# Antibody mutations against a Cuniculiplasma DsrE family protein

The target is a DsrE family protein from Cuniculiplasma, possibly a single domain of it.

Target sequence: MTETKIIFIISSGLEQKEKALTGLRMAINMKQKNRVSDVRVLFFGPSQEMIAKGDEMIDGMLKEATDAGIYKTACVFIADNKKISEPLKSKNINLEPAGEVLAKALQEGYVPITF

Starting antibody Fv: VH: EVQLQQSGAELVRPGSSVKISCKGSGYTFTDLIMNWVKQRPGQGLEWIGQIDAYDGDTNYNGKFKGKATLTADKSSSTAYMQLSSLTSEDSAVYFCASYPLWMSPSDTFWGQGTSVTVSS VL: DIVLTQSPASLTVSLGQRATISCRASESVTSYKYSFLHWYQQKPGQPPKLLIYRASKLESGIPARFSGSGSRTDFTLTINPVEADDVATYYCQQTLGGLSTFGGGTKLEIK

Here is the predicted structure of the unmutated complex.
Amino acid sequence: MTETKIIFIISSGLEQKEKALTGLRMAINMKQKNRVSDVRVLFFGPSQEMIAKGDEMIDGMLKEATDAGIYKTACVFIADNKKISEPLKSKNINLEPAGEVLAKALQEGYVPITF
Amino acid sequence: EVQLQQSGAELVRPGSSVKISCKGSGYTFTDLIMNWVKQRPGQGLEWIGQIDAYDGDTNYNGKFKGKATLTADKSSSTAYMQLSSLTSEDSAVYFCASYPLWMSPSDTFWGQGTSVTVSS
Amino acid sequence: DIVLTQSPASLTVSLGQRATISCRASESVTSYKYSFLHWYQQKPGQPPKLLIYRASKLESGIPARFSGSGSRTDFTLTINPVEADDVATYYCQQTLGGLSTFGGGTKLEIK
Repeated sequence: MTETKIIFIISSGLEQKEKALTGLRMAINMKQKNRVSDVRVLFFGPSQEMIAKGDEMIDGMLKEATDAGIYKTACVFIADNKKISEPLKSKNINLEPAGEVLAKALQEGYVPITF
Repeated sequence: EVQLQQSGAELVRPGSSVKISCKGSGYTFTDLIMNWVKQRPGQGLEWIGQIDAYDGDTNYNGKFKGKATLTADKSSSTAYMQLSSLTSEDSAVYFCASYPLWMSPSDTFWGQGTSVTVSS
Repeated sequence: DIVLTQSPASLTVSLGQRATISCRASESVTSYKYSFLHWYQQKPGQPPKLLIYRASKLESGIPARFSGSGSRTDFTLTINPVEADDVATYYCQQTLGGLSTFGGGTKLEIK
């Protein structure tokens, strides 16, 4: 049987912070409760600046995602252009070309969900 | 496909200002980073600055701070560059170039160039 | 500002020969495994055309006789074999941190 795998694309930033964090919470819950066989998160767009800035809640959720074994990425080009690469890496977020991340996930059978 | 159409040639007097435009189509304008590049006759390329069409954030080459002002108008999908206090050194072709912020320069699209001639 | 120094300033080659153009950066333009260094071709009266991005990746539609290599501060554009259509000026560009500079250019001519 084909196992379900999900990649959460979280694009919402500070103006829609609650939406972005709802997506991140769902990703963590689905992984922790074994509702799917794998979960990945791609921070892509305004979310990258929000995550880089962070706060107690955001940083705690990122730690929960790491502890759950969720692979987290952000777009390296956005990170470089906005000068937020170091903050993102310090939070265990891998910097990769977002288009390549998404294309590879789709080829490997990940279902994309966006927030 | 992204297409960038720049405003026409300008003949202007020293000490005046000029505002040139770069209209994007074929892509969501707010996804673009709009760059401006100067090229004097027979000379190389000089980066002026960039503007993020999403939030208006700008980065400038220090040599052009105070000379160039970059703006973007989401409603008309148009980026603008204003050059102030013009001198003969500002006579050049000015290019706009864009790419989506998330992709990289690899999908850079260039306008046709706008010739600015500053003459007394 | 990161200064890009291209060499040579001009280059004359025969058809079918190998042309090599160097670009040296005053500071590393490689960050997090990605080089923010790109190569352009410009013919008179035209805007620049992207050839190579991120040091070594060939842009779509560009012939495979163009290639790029290097990292950190030292980069090379190679054209092999040189064809008549390659008469142009070549520029390197760095885009690290959302601040950009161009090299001074290298004019390629066919003898």

The site is mostly helical, with hydrophobic V76, F77 and I78 followed by polar D80, N81 and K82, and loop residues F44 and P97 nearby. Antibody residues are marked HC (heavy chain) or LC (light chain) and numbered sequentially along each chain; unmarked residues are the target's. All structures and binding changes here were computed, and none was measured at the bench. Each trial was compared with the baseline, the best design up to then.

## The hydrophobic face and its borders

The first trial, LC Y34W, replaced a CDR-L1 tyrosine resting on V76 and P97. Predicted binding was essentially unchanged, so the baseline stayed. Tryptophan covered the same residues, suggesting that its larger ring added nothing useful.

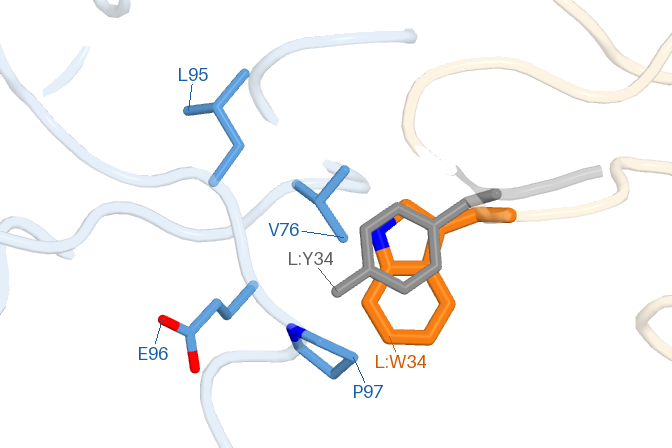
LC Y34W beside V76 and P97, with the old side chain gray, the new one orange and target residues blue. The close-ups each come from a single predicted structure, whose polar contacts are dashed; a bond that most other predictions lack is treated as absent in the text.

Next came HC I33Y/S104I with LC F36K. HC I33 had grazed N81, HC S104 lay against F77, and LC F36 against F77 and D80. The combination was predicted to be severely damaging and was dropped. No reliable pose emerged. Putting a charge against the F77 ring may have been costly, but the mutations could not be judged separately.

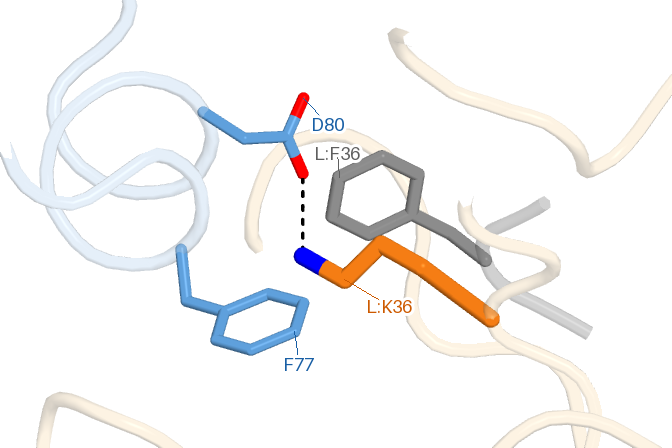
LC F36K with F77 and D80.

HC Y54L/L101V/W102I trimmed side chains that touched P46, I78/N81 and F44/I78, respectively. This was predicted to be tolerated, without displacing the baseline. HC L54 still met P46, while HC V101 kept only I78 and HC I102 only F44. Smaller hydrophobic groups apparently sufficed.

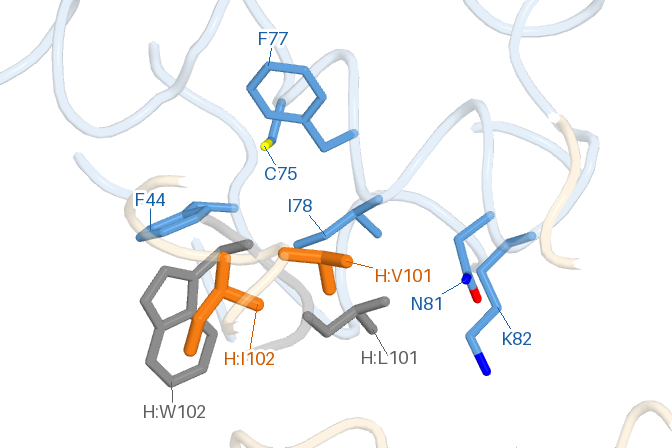
HC W102I and L101V near F44, I78 and N81.

## CDR-H3 and the polar patch

HC Y99R changed a CDR-H3 tyrosine that only brushed N81. The predicted effect was positive, and this became the baseline. Arginine touched N81 just as lightly. HC P105 took over from HC S104 against F77, but that also happened in both neutral trials, so the contacts do not explain the gain. Longer-range attraction to an acidic residue such as D80 is one possibility.

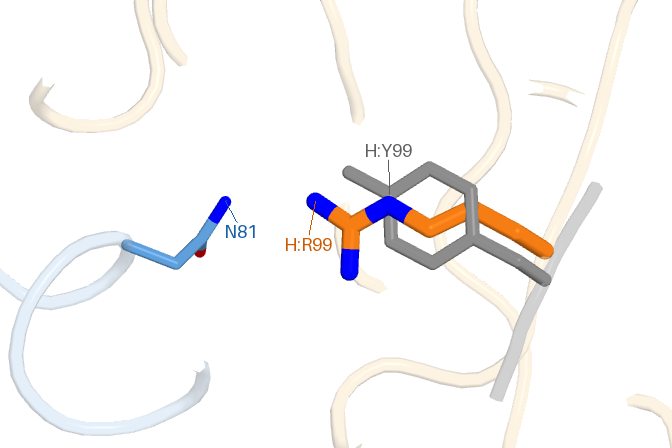
HC Y99R near N81.

HC D52R/L101S/S104D altered a salt bridge to K82, the packing on I78 and N81, and a faint contact with F77. Predicted binding was sharply reduced, and the baseline was kept. HC R52 paired with E49 but put a positive charge beside K82, and both the HC D55–K82 salt bridge and the HC Q50–N81 hydrogen bond disappeared. HC S101 scarcely reached I78, while HC D104 lay against F77. Disrupted polar pairing and poorer hydrophobic cover probably both contributed.

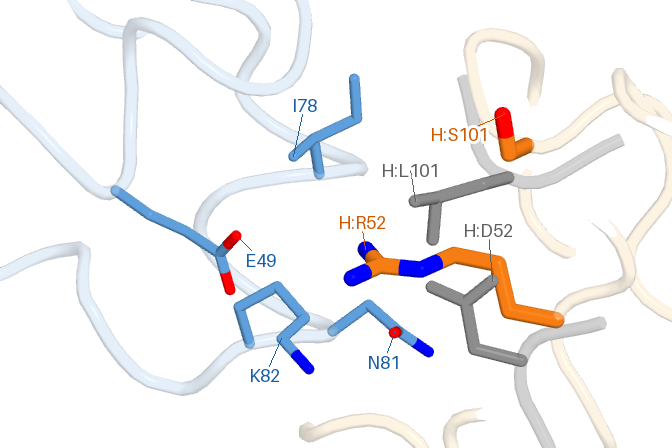
HC L101S and D52R among E49, I78, N81 and K82.

## The loops around F77

HC W102G was combined with LC Y34V/L96I. The tryptophan had rested on F44 and I78, the tyrosine on V76 and P97, and the leucine had skimmed D80. The set was predicted to be advantageous, and all three were carried forward.

HC G102 lay lightly along F44, C75, F77, I78 and A98. LC V34 kept V76, and LC I96 still skimmed D80. LC F36 lost its packing on F77, and HC N59 a hydrogen bond to K83. Shedding bulky rings may have let the loops settle better, though no single mutation can take the credit.

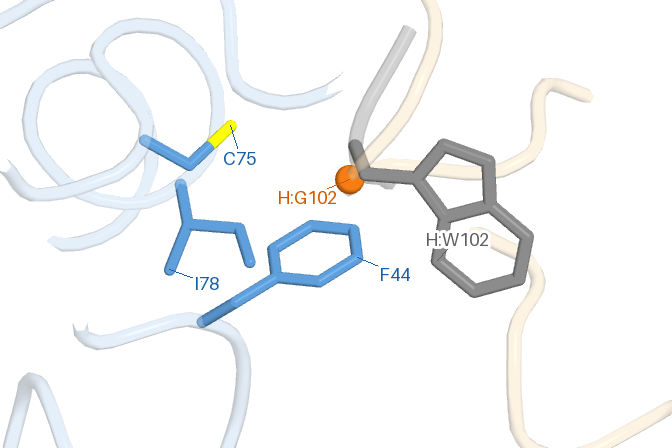
HC W102G beside F44, C75 and I78.

HC S104I was then tried alone, at a serine by now only marginally touching F77. It left predicted binding about the same and was not adopted. Isoleucine made no firmer contact, so its hydrophobic surface seemingly went unused. This also points to HC I33Y or LC F36K in the earlier loss, although the baseline had since changed.

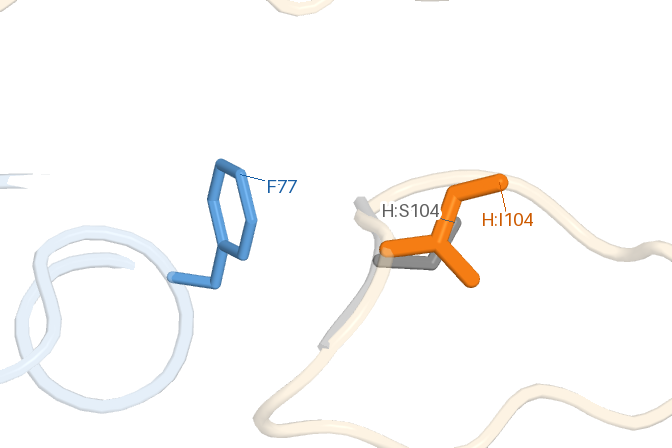
HC S104I next to F77.

HC P105I replaced the neighboring proline, which sat against F77. The predicted effect was negative, and proline stayed. Isoleucine found no lasting target contact. Proline restricts the backbone, so it may both shape CDR-H3 and present a compact surface to the aromatic ring.

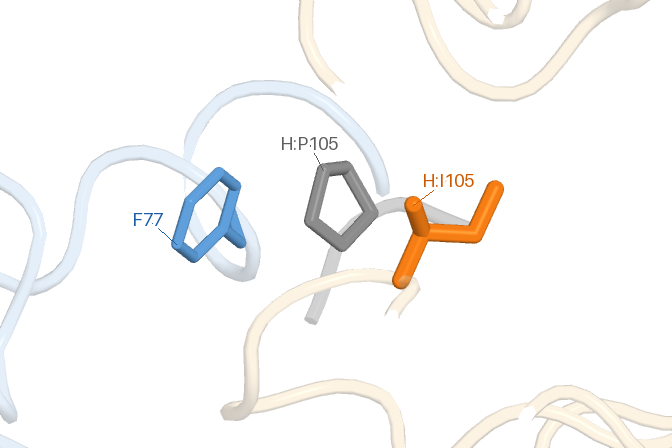
HC P105I next to F77.

LC V34L lengthened the side chain resting on V76. Predicted binding was reduced, so valine was retained. Yet leucine reached V76, F77 and P97, and LC F36 regained F77. The contacts give no explanation, and size alone is unconvincing, since tyrosine and tryptophan had performed alike on the starting design. Broader contact need not mean a better fit.

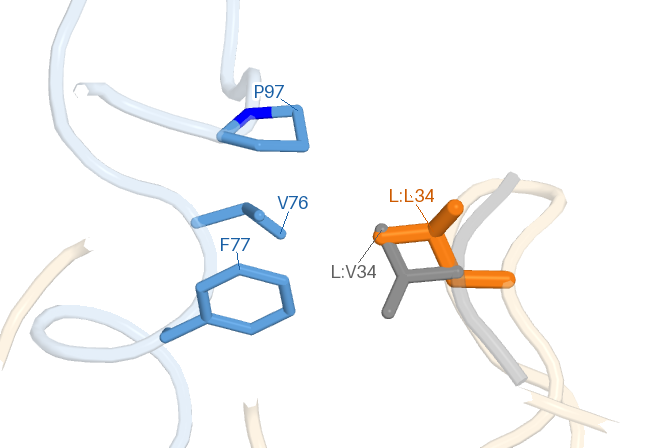
LC V34L with V76, F77 and P97.

## The helical surface from D80 to K89

HC R99E reversed the charge of the residue brushing N81. It was predicted to be damaging and was set aside. Glutamate had no stable target contact, and F77 lost HC P105 while gaining LC V34 and LC F36. With arginine preferred over both tyrosine and glutamate, an electrostatic role seems plausible, though no salt bridge was seen.

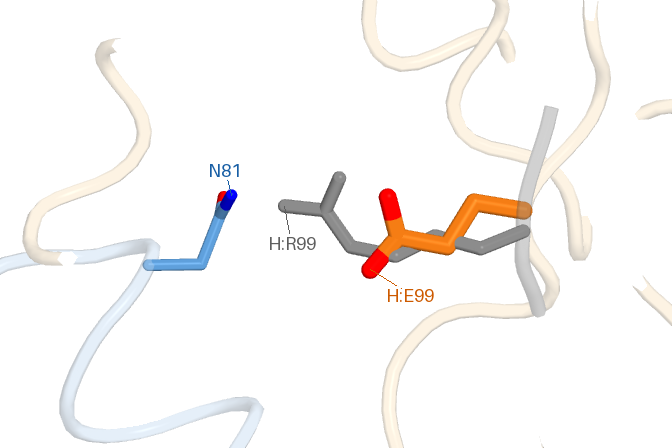
HC R99E near N81.

Another trial joined HC L101F to LC Y32W/T95I. HC L101 had packed against I78 and N81, and LC T95 had grazed D80. LC Y32 had lain across S85, K89 and L95 while hydrogen bonding to E86. The predicted effect was strongly negative, leaving the baseline in place.

HC F101 kept I78 but exchanged N81 for K82, and HC Y54 left P46. LC I95 still only grazed D80. LC W32 spread onto V76 but, lacking the tyrosine hydroxyl, lost the hydrogen bond to E86. That loss or the added bulk could be responsible.

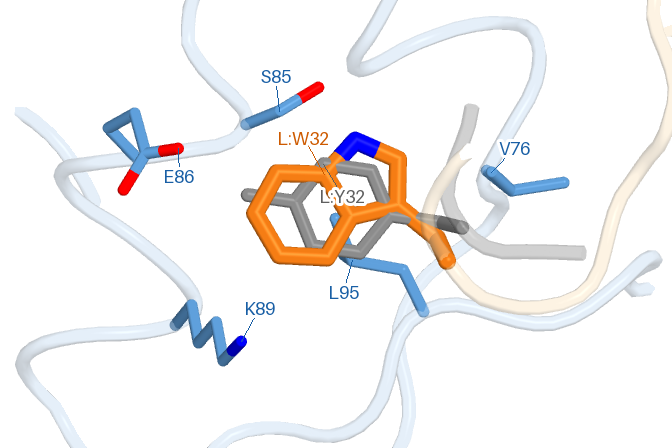
LC Y32W with V76, S85, E86, K89 and L95.

LC Y32W was also tried with HC D57M and LC F36L. Besides the tyrosine's contacts, this involved a salt bridge to K82 and packing against D80. Predicted binding fell steeply, and the set was discarded. The complex could not be placed with confidence. Methionine cannot form the salt bridge, which may have mattered. LC Y32W is suspect too, having appeared in both of these losses, but it was never tested alone.

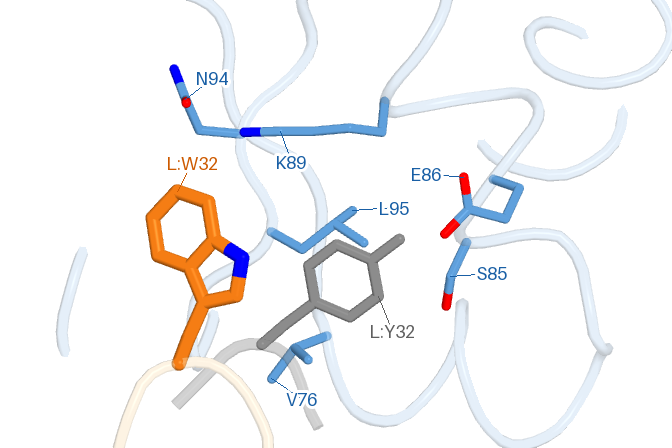
LC Y32W laid onto the earlier design's pose, near S85, E86 and K89.

## The target loops at F44 and P46

HC M103N changed a CDR-H3 methionine that lay against F44 in the baseline. This single mutation was predicted to be highly damaging, so methionine remained. Asparagine lost F44 and only skimmed F77, and new packing of HC S104 on F77 did not compensate. A short polar amide is probably a poor substitute for a long, flexible nonpolar chain beside a phenyl ring.

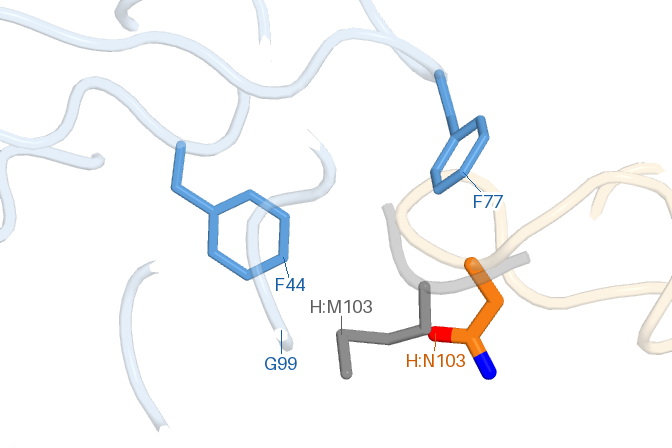
HC M103N with F44, F77 and G99.

HC Y54G removed the CDR-H2 ring resting on P46. Predicted binding was improved, giving a new baseline. Glycine made no persistent target contact, so no new interaction accounts for this. Leucine had been tolerated here within a combination, consistent with the ring being dispensable. Glycine's flexibility might help the loop present HC D52, HC D55 and HC D57 to K82.

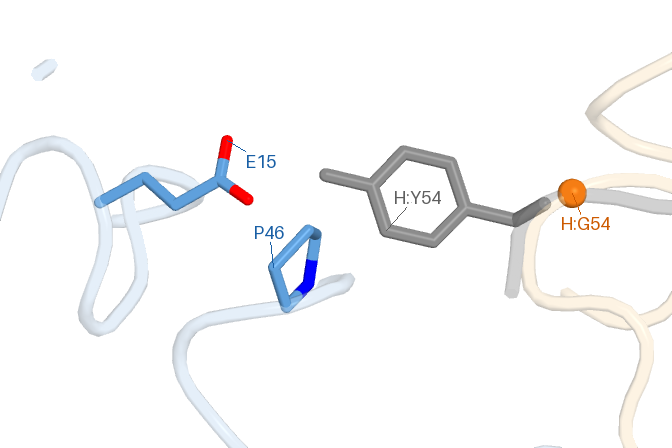
HC Y54G near E15 and P46.

## CDR-L3 beside D80 and N81

LC G98Y put a ring on a glycine that lightly touched D80 and N81. The predicted effect was heavily negative, and the mutation was not kept. With no dependable pose, the cause is uncertain. Tyrosine may have crowded the spot where the adjacent LC G97 backbone hydrogen bonded to D80, or disfavored a conformation that needs glycine.

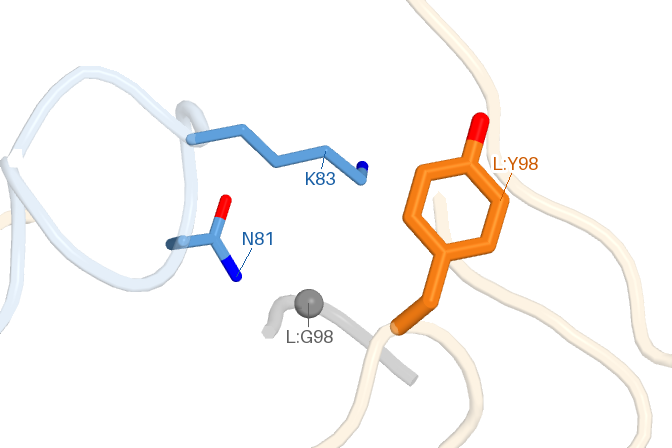
LC G98Y laid onto the earlier design's pose, near N81 and K83.

## What the target asks of a binder

The best design carried HC Y54G/Y99R/W102G and LC Y34V/L96I. Its predicted binding was much improved over the start, with a confidently modelled interface.

Final design: VH: EVQLQQSGAELVRPGSSVKISCKGSGYTFTDLIMNWVKQRPGQGLEWIGQIDAGDGDTNYNGKFKGKATLTADKSSSTAYMQLSSLTSEDSAVYFCASRPLGMSPSDTFWGQGTSVTVSS VL: DIVLTQSPASLTVSLGQRATISCRASESVTSYKVSFLHWYQQKPGQPPKLLIYRASKLESGIPARFSGSGSRTDFTLTINPVEADDVATYYCQQTIGGLSTFGGGTKLEIK

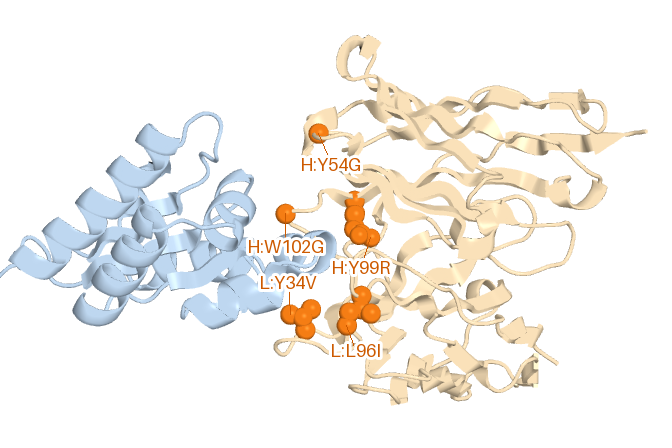
The final complex, with the target pale blue, the binder pale orange and side chains that differ from the start as orange spheres.

The predictions favor modest nonpolar side chains on the hydrophobic face: HC L101 on I78, HC P105 on F77, LC V34 on V76, and HC M103, which met F44 when it was tested. They also favor arginine at HC 99 and glycine at HC 54 and LC 98. Glycine at HC 102 was supported only within a combination.

The best model kept HC D52, HC D55 and HC D57 paired with K82, and LC R54 against F77 and paired with E100. Hydrogen bonds joined HC Q50 to N81, LC Y32 to E86 and the LC G97 backbone to D80, where LC F36 also packed. These look worth preserving, although none was tested by a single mutation.

The predictions argue against positive charge beside K82, negative charge at HC 99, a short polar residue at HC 103, replacing the HC 105 proline, and bulk at LC 98. Enlarging a side chain to touch more of this target brought no predicted benefit.